# Reshaping a nanobody against Alba

The surface this nanobody covers on Alba, a DNA/RNA-binding protein from Nitrososphaerota, is largely helical. Methionine and leucine side chains give it a greasy character, while serine, lysine and the asparagines of an adjoining loop offer polar partners.

The target sequence: MLNDETYEPQGHEQTEKSDESIVYIGNDPVMQSALEVLSILGNKKKITIKSKGNSIPNAVAVANIITEKMLNGNSKVEKINLDTDAAAGIGRMTSTIEIILLKI

The starting nanobody: QVQLQESGGGLVQAGGSLRLSCAASGFTSSALAEGWYRQAPGKEREFVAWILRSGNIVYADSVKGRFTISRDNAKNTVYLQMNSLKPEDTAVYYCARWVEIGGSVYEYWGQGTQVTVSS

Structure prediction before any mutation:
């Protein structure tokens, strides 16, 4: 219950301070999230897609839609990081994923 | 019943311009995204440009600054203005439309129009 408005503690950090963008993928429809990512890649070369728990399949789907459909031939998955978020203490451990996409 | 029809292709000298059109018919709802792909001989189809329902636009890096996508919703037509054409732009150009039906997203394609850029 410690995730107030987001499902990640990094929501309070300066996620937009570099020339890279971060998008958190929750339970919104996959296509809506994919269009948001696509819109950002109109102006950026790199984007990090973050998600956790039950939203991880949505994040994977978004990355696949971008690289295999929307920006086919002009994008790739650079890196995938898997981790565990235990910020809510013992008994509230959640799997996390970061997928880094490049526009090429 | 639903159809995307490209027009405007042809032969042009390097440095020249062409304008492609994609007329949509038979669709009952607005597209989530509309755009252009191209396929050169012996190569896989590659993305050229998207215009989203929101109006946001994305270009492939290889065409940015030379190509402009636009849309006329009253005519259900998407355009691709291609300036400063290069021989490497030679390809069959396909328009594409992404539509949500019953919670699933479907991709529709036109038949393609040939663009040939000679030096």
């Amino acid at each position: 219950m410690l995730n107030d408005e987001t499902y990640e503690p990094q929501g309070h950090e300066q996620t937009e301070k570099s020339d890279e963008s971060i998008v958190y993928i929750g339970n919104d429809p996959v296509m809506q999230s994919a269009l948001e990512v696509l819109s950002i890649l109109g102006n950026k070369k790199k984007i990090t897609i973050k998600s956790k728990g039950n939203s991880i399949p949505n994040a994977v789907a978004v990355a696949n839609i971008i690289t295999e459909k929307m920006l086919n031939g002009n994008s790739k998955v650079e890196k995938i990081n898997l981790d565990t978020d235990a910020a809510a203490g013992i008994g509230r451990m959640t799997s996390t994923i970061e997928i880094i996409l490049l526009k090429i | 019943q639903v159809q995307l029809q490209e027009s405007g292709g042809g032969l042009v000298q390097a440095g020249g311009s062409l304008r492609l059109s994609c007329a949509a018919s038979g669709f009952t709802s607005s597209a989530l995204a509309e755009g252009w792909y191209r396929q050169a001989p012996g190569k896989e189809r590659e993305f050229v440009a998207w215009i989203l329902r929101s109006g946001n636009i994305v270009y492939a890096d290889s065409v940015k600054g030379r190509f402009t996508i636009s849309r006329d919703n009253a005519k259900n037509t998407v355009y691709l203005q291609m300036n400063s054409l290069k021989p490497e732009d030679t390809a069959v150009y396909y328009c594409a439309r992404w539509v949500e039906i019953g919670g699933s997203v479907y991709e529709y394609w036109g038949q393609g129009t040939q663009v040939t850029v000679s030096s």

All the complexes here were computed, so structures and binding outcomes alike are predictions, not measurements.

In the starting model, the nanobody's CDR loops lay against target M31, L35, L38 and M70, and its framework met the target loop around N72. Each candidate was built on the working design, meaning the best so far, and compared with it. Replacements are always in the binder, and numbering runs sequentially along each chain, with no antibody scheme.

## W98D

W98D presumably made the nanobody a poorer binder than the starting design. The CDR3 tryptophan had rested against target M31, K69 and M70, and with aspartate the complex could not be modeled reliably. A small charged group was probably a poor substitute for a broad ring among methionines, even with a lysine nearby. W98 stayed.

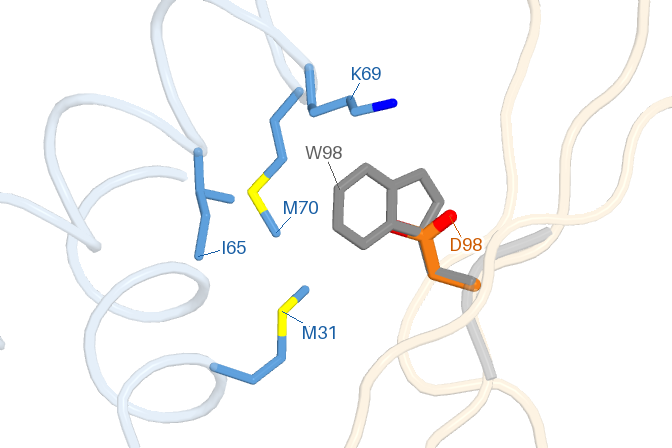
W98D laid onto the earlier design's pose, with the old side chain gray, the new one orange and target M31, I65, K69 and M70 blue. Throughout, dashed lines are the polar contacts of just the one model drawn; a bond that most other predictions lack is treated as absent in the text.

## V58I

The prediction for V58I was that binding was flat. Valine at this CDR2 position touched target L38 and G42, and so did isoleucine. The site apparently had room for an extra carbon but little use for it, and the working design kept valine.

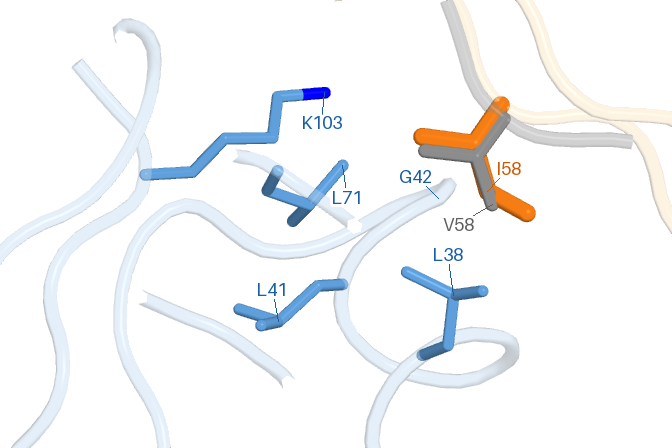
V58I beside target L38, L41, G42, L71 and K103.

## W50I

With W50I, predicted binding went up. In CDR2, tryptophan had contacted target L38 and M70 and hydrogen-bonded to the M70 backbone. Isoleucine kept only the L38 contact, but its neighbors adjusted. Framework Y37 settled against target M70 and moved its hydrogen bond from the backbone of K69 to that of M70, while binder W98 lost touch with K69.

Removing the bulky ring may have let the surfaces seat more comfortably. This candidate became the working design.

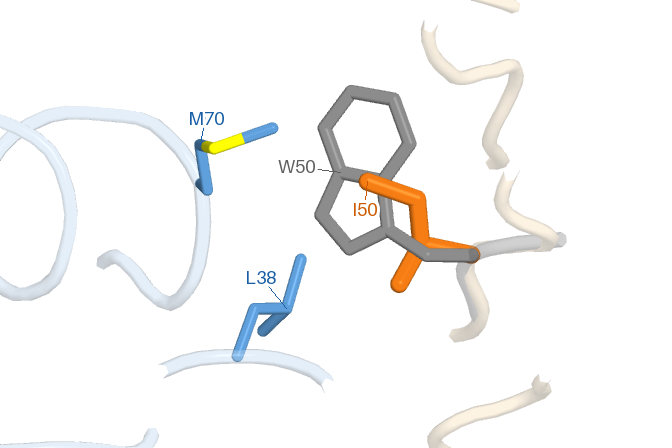
W50I near target L38 and M70, with the earlier binder laid onto the candidate's pose.

## I50M

For I50M, computed binding was lower. Methionine reached target M70 as well as L38, and the framework gained contacts too, F47 with target M70 and D61 with target I104. Those gains do not explain the decline. One possibility is that a flexible, unbranched chain cost more to hold in place. Isoleucine was retained.

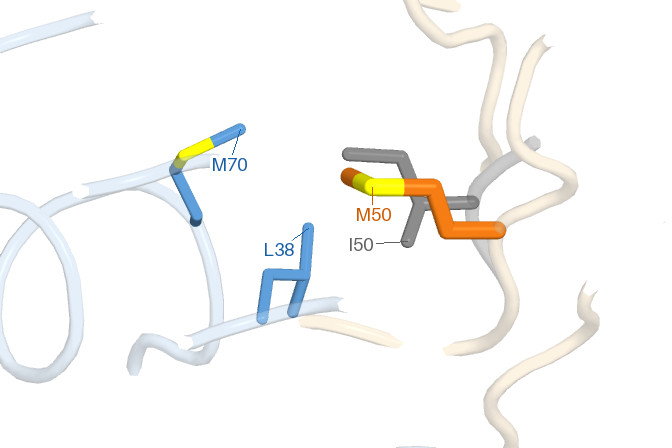
I50M next to target L38 and M70.

## I50L

Judged against the working design, the I50L candidate had a firmer predicted hold. Leucine leaned on target M70, where isoleucine had leaned on L38. Binder D61 picked up target I104, while binder N56 lost its hydrogen bond to S39 and V58 drew away from L38.

Leucine and isoleucine are the same size and differ in where they branch, so shape probably mattered here. L50 was carried forward.

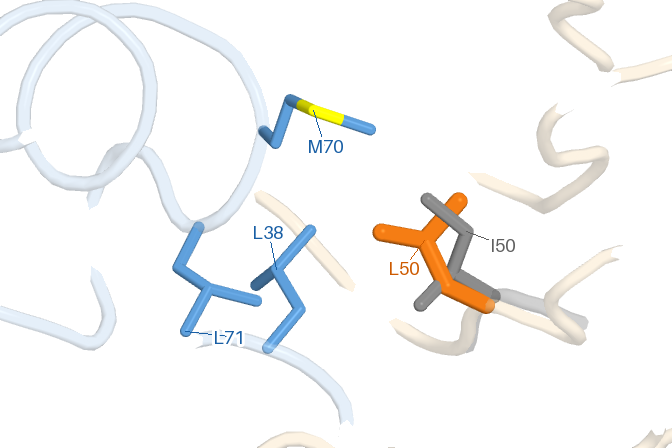
I50L among target L38, M70 and L71.

## A33L

A33L presumably left the nanobody binding on par with the working design. Alanine in CDR1 had only grazed target L35 and M70, whereas leucine pressed against both and against L38. Binder Y37 regained its bond to the K69 backbone and V58 returned to L38, but W98 lost target M70. The gains and the loss may have offset each other, and the replacement was not adopted.

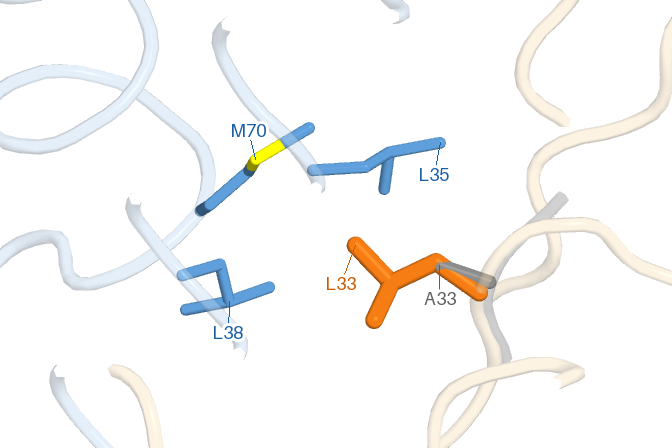
A33L facing target L35, L38 and M70.

## L50I/I57G

The computed call for L50I/I57G was that binding was down. Position 50 switched from target M70 back to L38, and glycine gave up the faint contact that CDR2's I57 had made with target G42. Binder V58 regained L38, but V58 and Y59 both let go of target K103, and N56 left S39.

Isoleucine had already trailed leucine at position 50, so that reversal probably contributed. Glycine may also have loosened the backbone, though it was never tried alone. Neither replacement was kept.

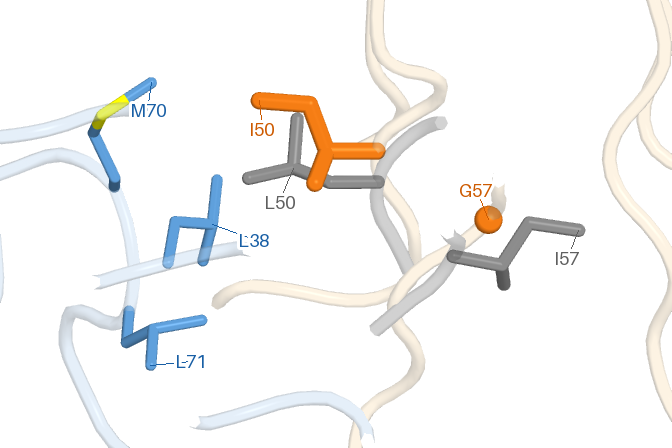
L50I/I57G with target L38, M70 and L71.

## Y59E

When Y59E was made, predicted binding stayed put. This CDR2 residue hydrogen-bonded to target K103 through its own backbone, and glutamate did the same. A main-chain bond can survive a very different side chain, which likely explains the indifference. Tyrosine remained.

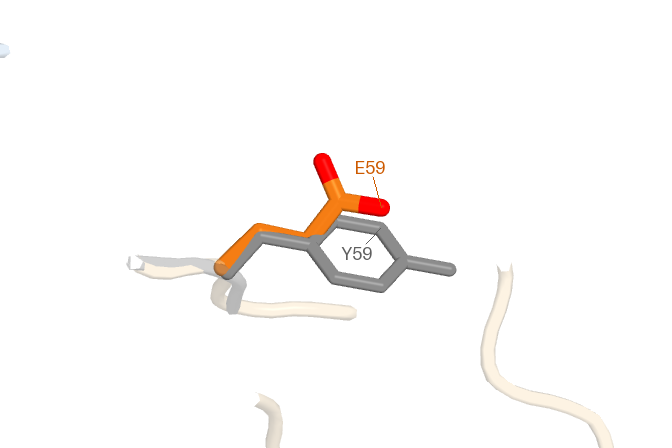
Y59E, with no target residue close enough to be drawn.

## E100S

For E100S, modeled binding was lower. Neither glutamate nor serine at this CDR3 position made lasting contact with Alba. Elsewhere, binder L50 lost target M70, while N56 gained hydrogen bonding to the side chain and backbone of target S39. The contacts offer no clear explanation, though an indirect effect on loop shape or charge is possible. The working design kept E100.

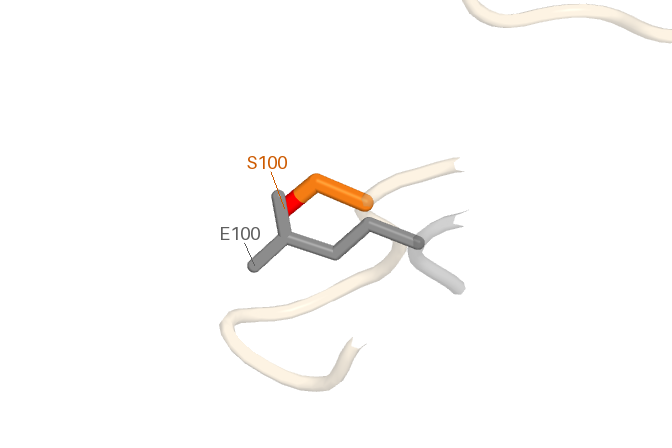
E100S, with no target residue near enough to appear.

## A33R/L50N

Compared with the working design, the A33R/L50N candidate had a far looser predicted hold. Binder A33 had sat lightly by target L35 and M70, and L50 had rested on M70. After the change, no dependable binding arrangement emerged.

Putting a charge and a polar amide against greasy side chains probably meant shedding water without finding good partners in return. The blame cannot be divided between the two replacements, and both were dropped.

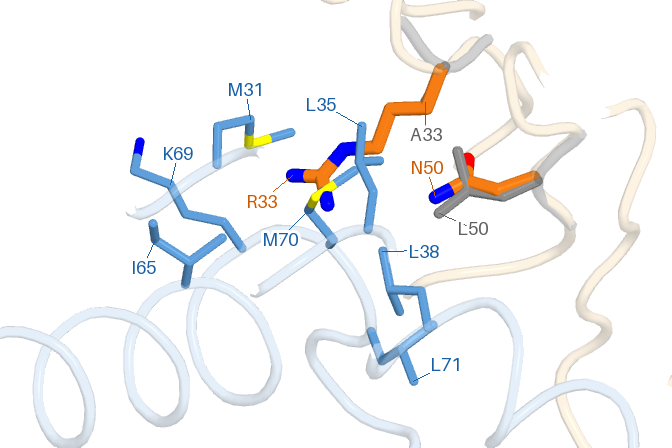
A33R/L50N laid onto the earlier design's pose, near target residues including L35, L38 and M70.

## V105I

V105I presumably made the nanobody an inferior binder to the working design. Both side chains at this CDR3 position touched target M31, and no other contact changed, so the contacts leave the result unexplained. The larger residue may simply have fitted less well. Valine stayed.

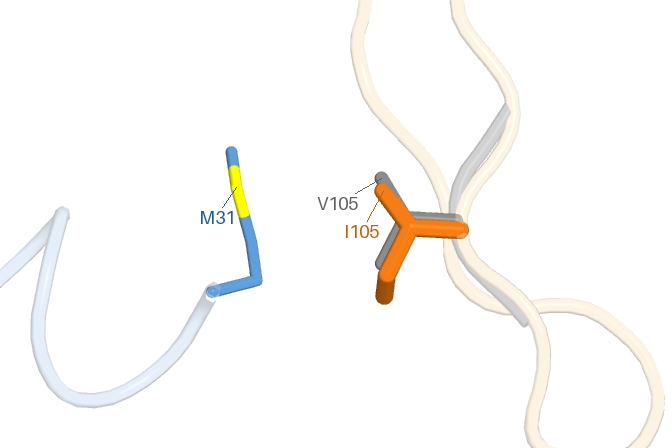
V105I beside target M31.

## L52R

The prediction for L52R was that binding was sharply down. The CDR2 leucine had lain across target L38 and S39, and the arginine candidate could not be placed on Alba with any certainty. A long, charged side chain seems ill suited to covering a leucine on the face of a helix. L52 was retained.

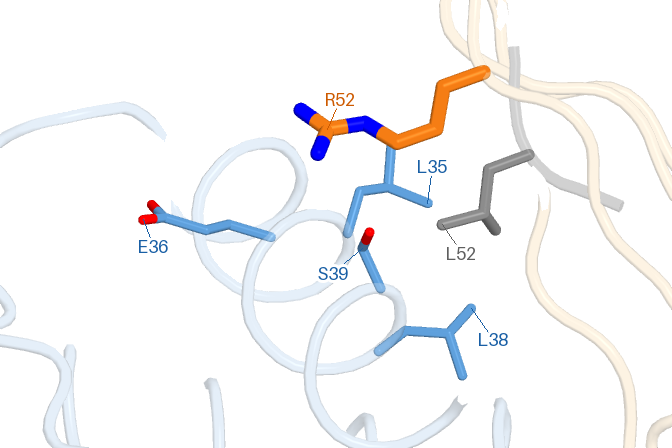
L52R alongside target L35, E36, L38 and S39.

## W98M

With W98M, expected binding fell a long way. Tryptophan covered target M31 and M70 in the working design, while methionine yielded no trustworthy model of the complex. Together with W98D, this suggests that the position needed the size or flat, rigid shape of the ring, and that being hydrophobic was not enough. Tryptophan again stayed.

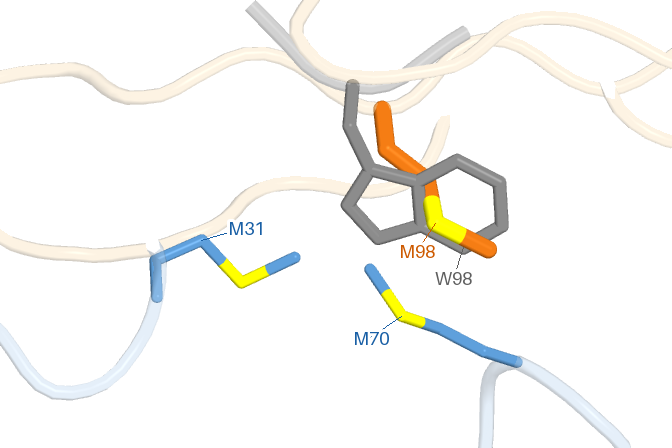
W98M near target M31 and M70.

## E107L

For E107L, predicted binding was lower. The CDR3 glutamate had lain against target K69 and formed a salt bridge with it, whereas leucine found no stable partner. Binder L50 also lost target M70, and V58 traded K103 for L38. Losing the charge pair is the simplest likely cause, and E107 was kept.

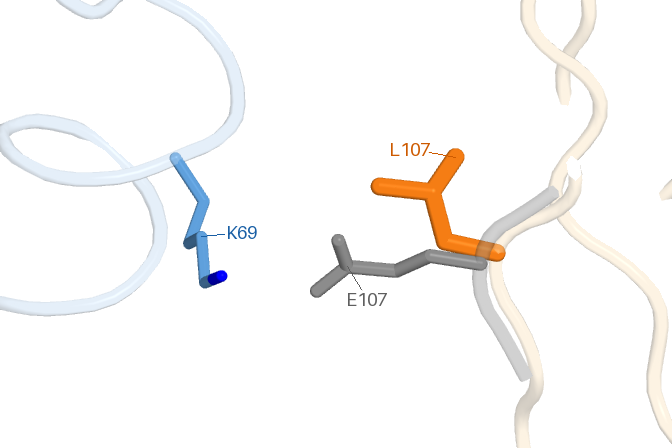
E107L beside target K69.

## A33F/N56D

Set against the working design, the A33F/N56D candidate had a far firmer predicted hold. Where alanine had hardly reached target L35 and M70, phenylalanine spanned L35, L38 and M70. In CDR2, aspartate hydrogen-bonded to target S39, which asparagine had merely rested against.

Around them, binder L50 shifted from target M70 to L38, V58 regained L38, and D61 formed a backbone-to-backbone hydrogen bond with target I104. Framework F47 stopped packing against target N74.

The ring plausibly filled a hydrophobic gap while the carboxylate gave the serine a good acceptor. Neither replacement was tried alone, so the credit belongs to the pair, and both entered the working design.

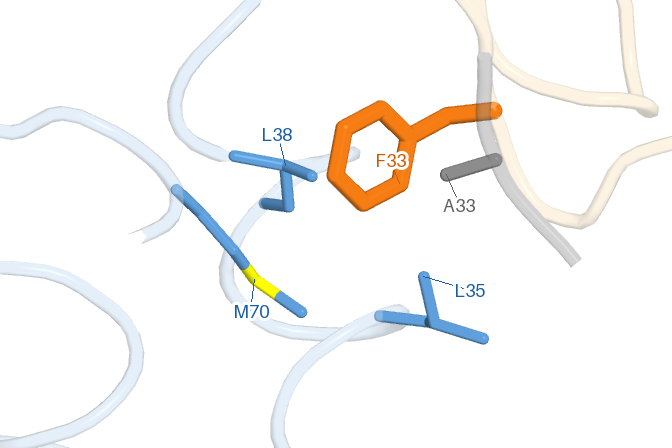
A33F facing target L35, L38 and M70.

## I57N

I57N presumably left binding level with that of the working design. Isoleucine and asparagine each only brushed target G42, so the change from greasy to polar probably had little interface to disturb. Isoleucine remained.

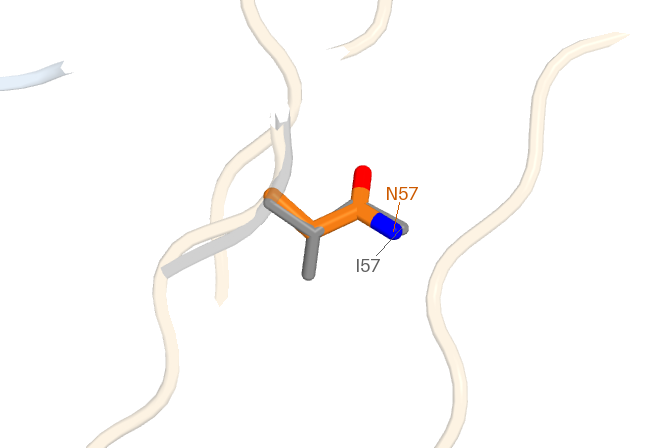
I57N, with no target residue within drawing distance.

## The final design: A33F/W50L/N56D

The best design overall carried A33F, W50L and N56D, and it was predicted to bind far better than the starting nanobody, with a confidently modeled interface.

Its sequence: QVQLQESGGGLVQAGGSLRLSCAASGFTSSALFEGWYRQAPGKEREFVALILRSGDIVYADSVKGRFTISRDNAKNTVYLQMNSLKPEDTAVYYCARWVEIGGSVYEYWGQGTQVTVSS

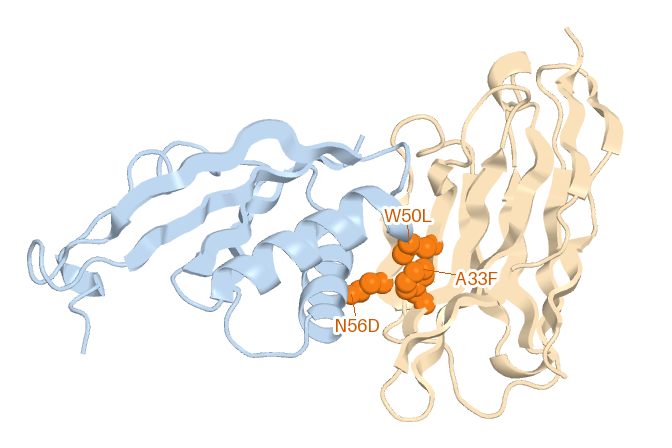
The whole final complex, with Alba pale blue, the nanobody pale orange and the side chains changed by A33F/W50L/N56D as orange spheres.

## What Alba wants from a binder

The predictions favored closely fitted hydrophobic cover for target M31, L35, L38 and M70. On the binder, that meant tryptophan at 98, leucine at 52, valine at 105 and either valine or isoleucine at 58. Position 50 did best with a medium-sized branched chain, leucine ahead of isoleucine and both ahead of methionine or tryptophan. Phenylalanine at 33 was favored in combination with aspartate at 56, which met target S39.

Polar contacts surrounded this core. Binder E107 paired with target K69, and the models preferred that acid to leucine. Binder D61 paired with target K103, Y37 bonded to the M70 backbone, and the backbones of R45 and F47 held the target loop at N72 and N74, although these framework positions were never varied. Positions 57 and 59 tolerated the polar replacements tried.

The predictions argued against giving up the ring at 98, placing arginine at 52, or making 33 and 50 polar together. They also gave no reason to chase extra contacts for their own sake, since I50M touched more of Alba and still fared worse.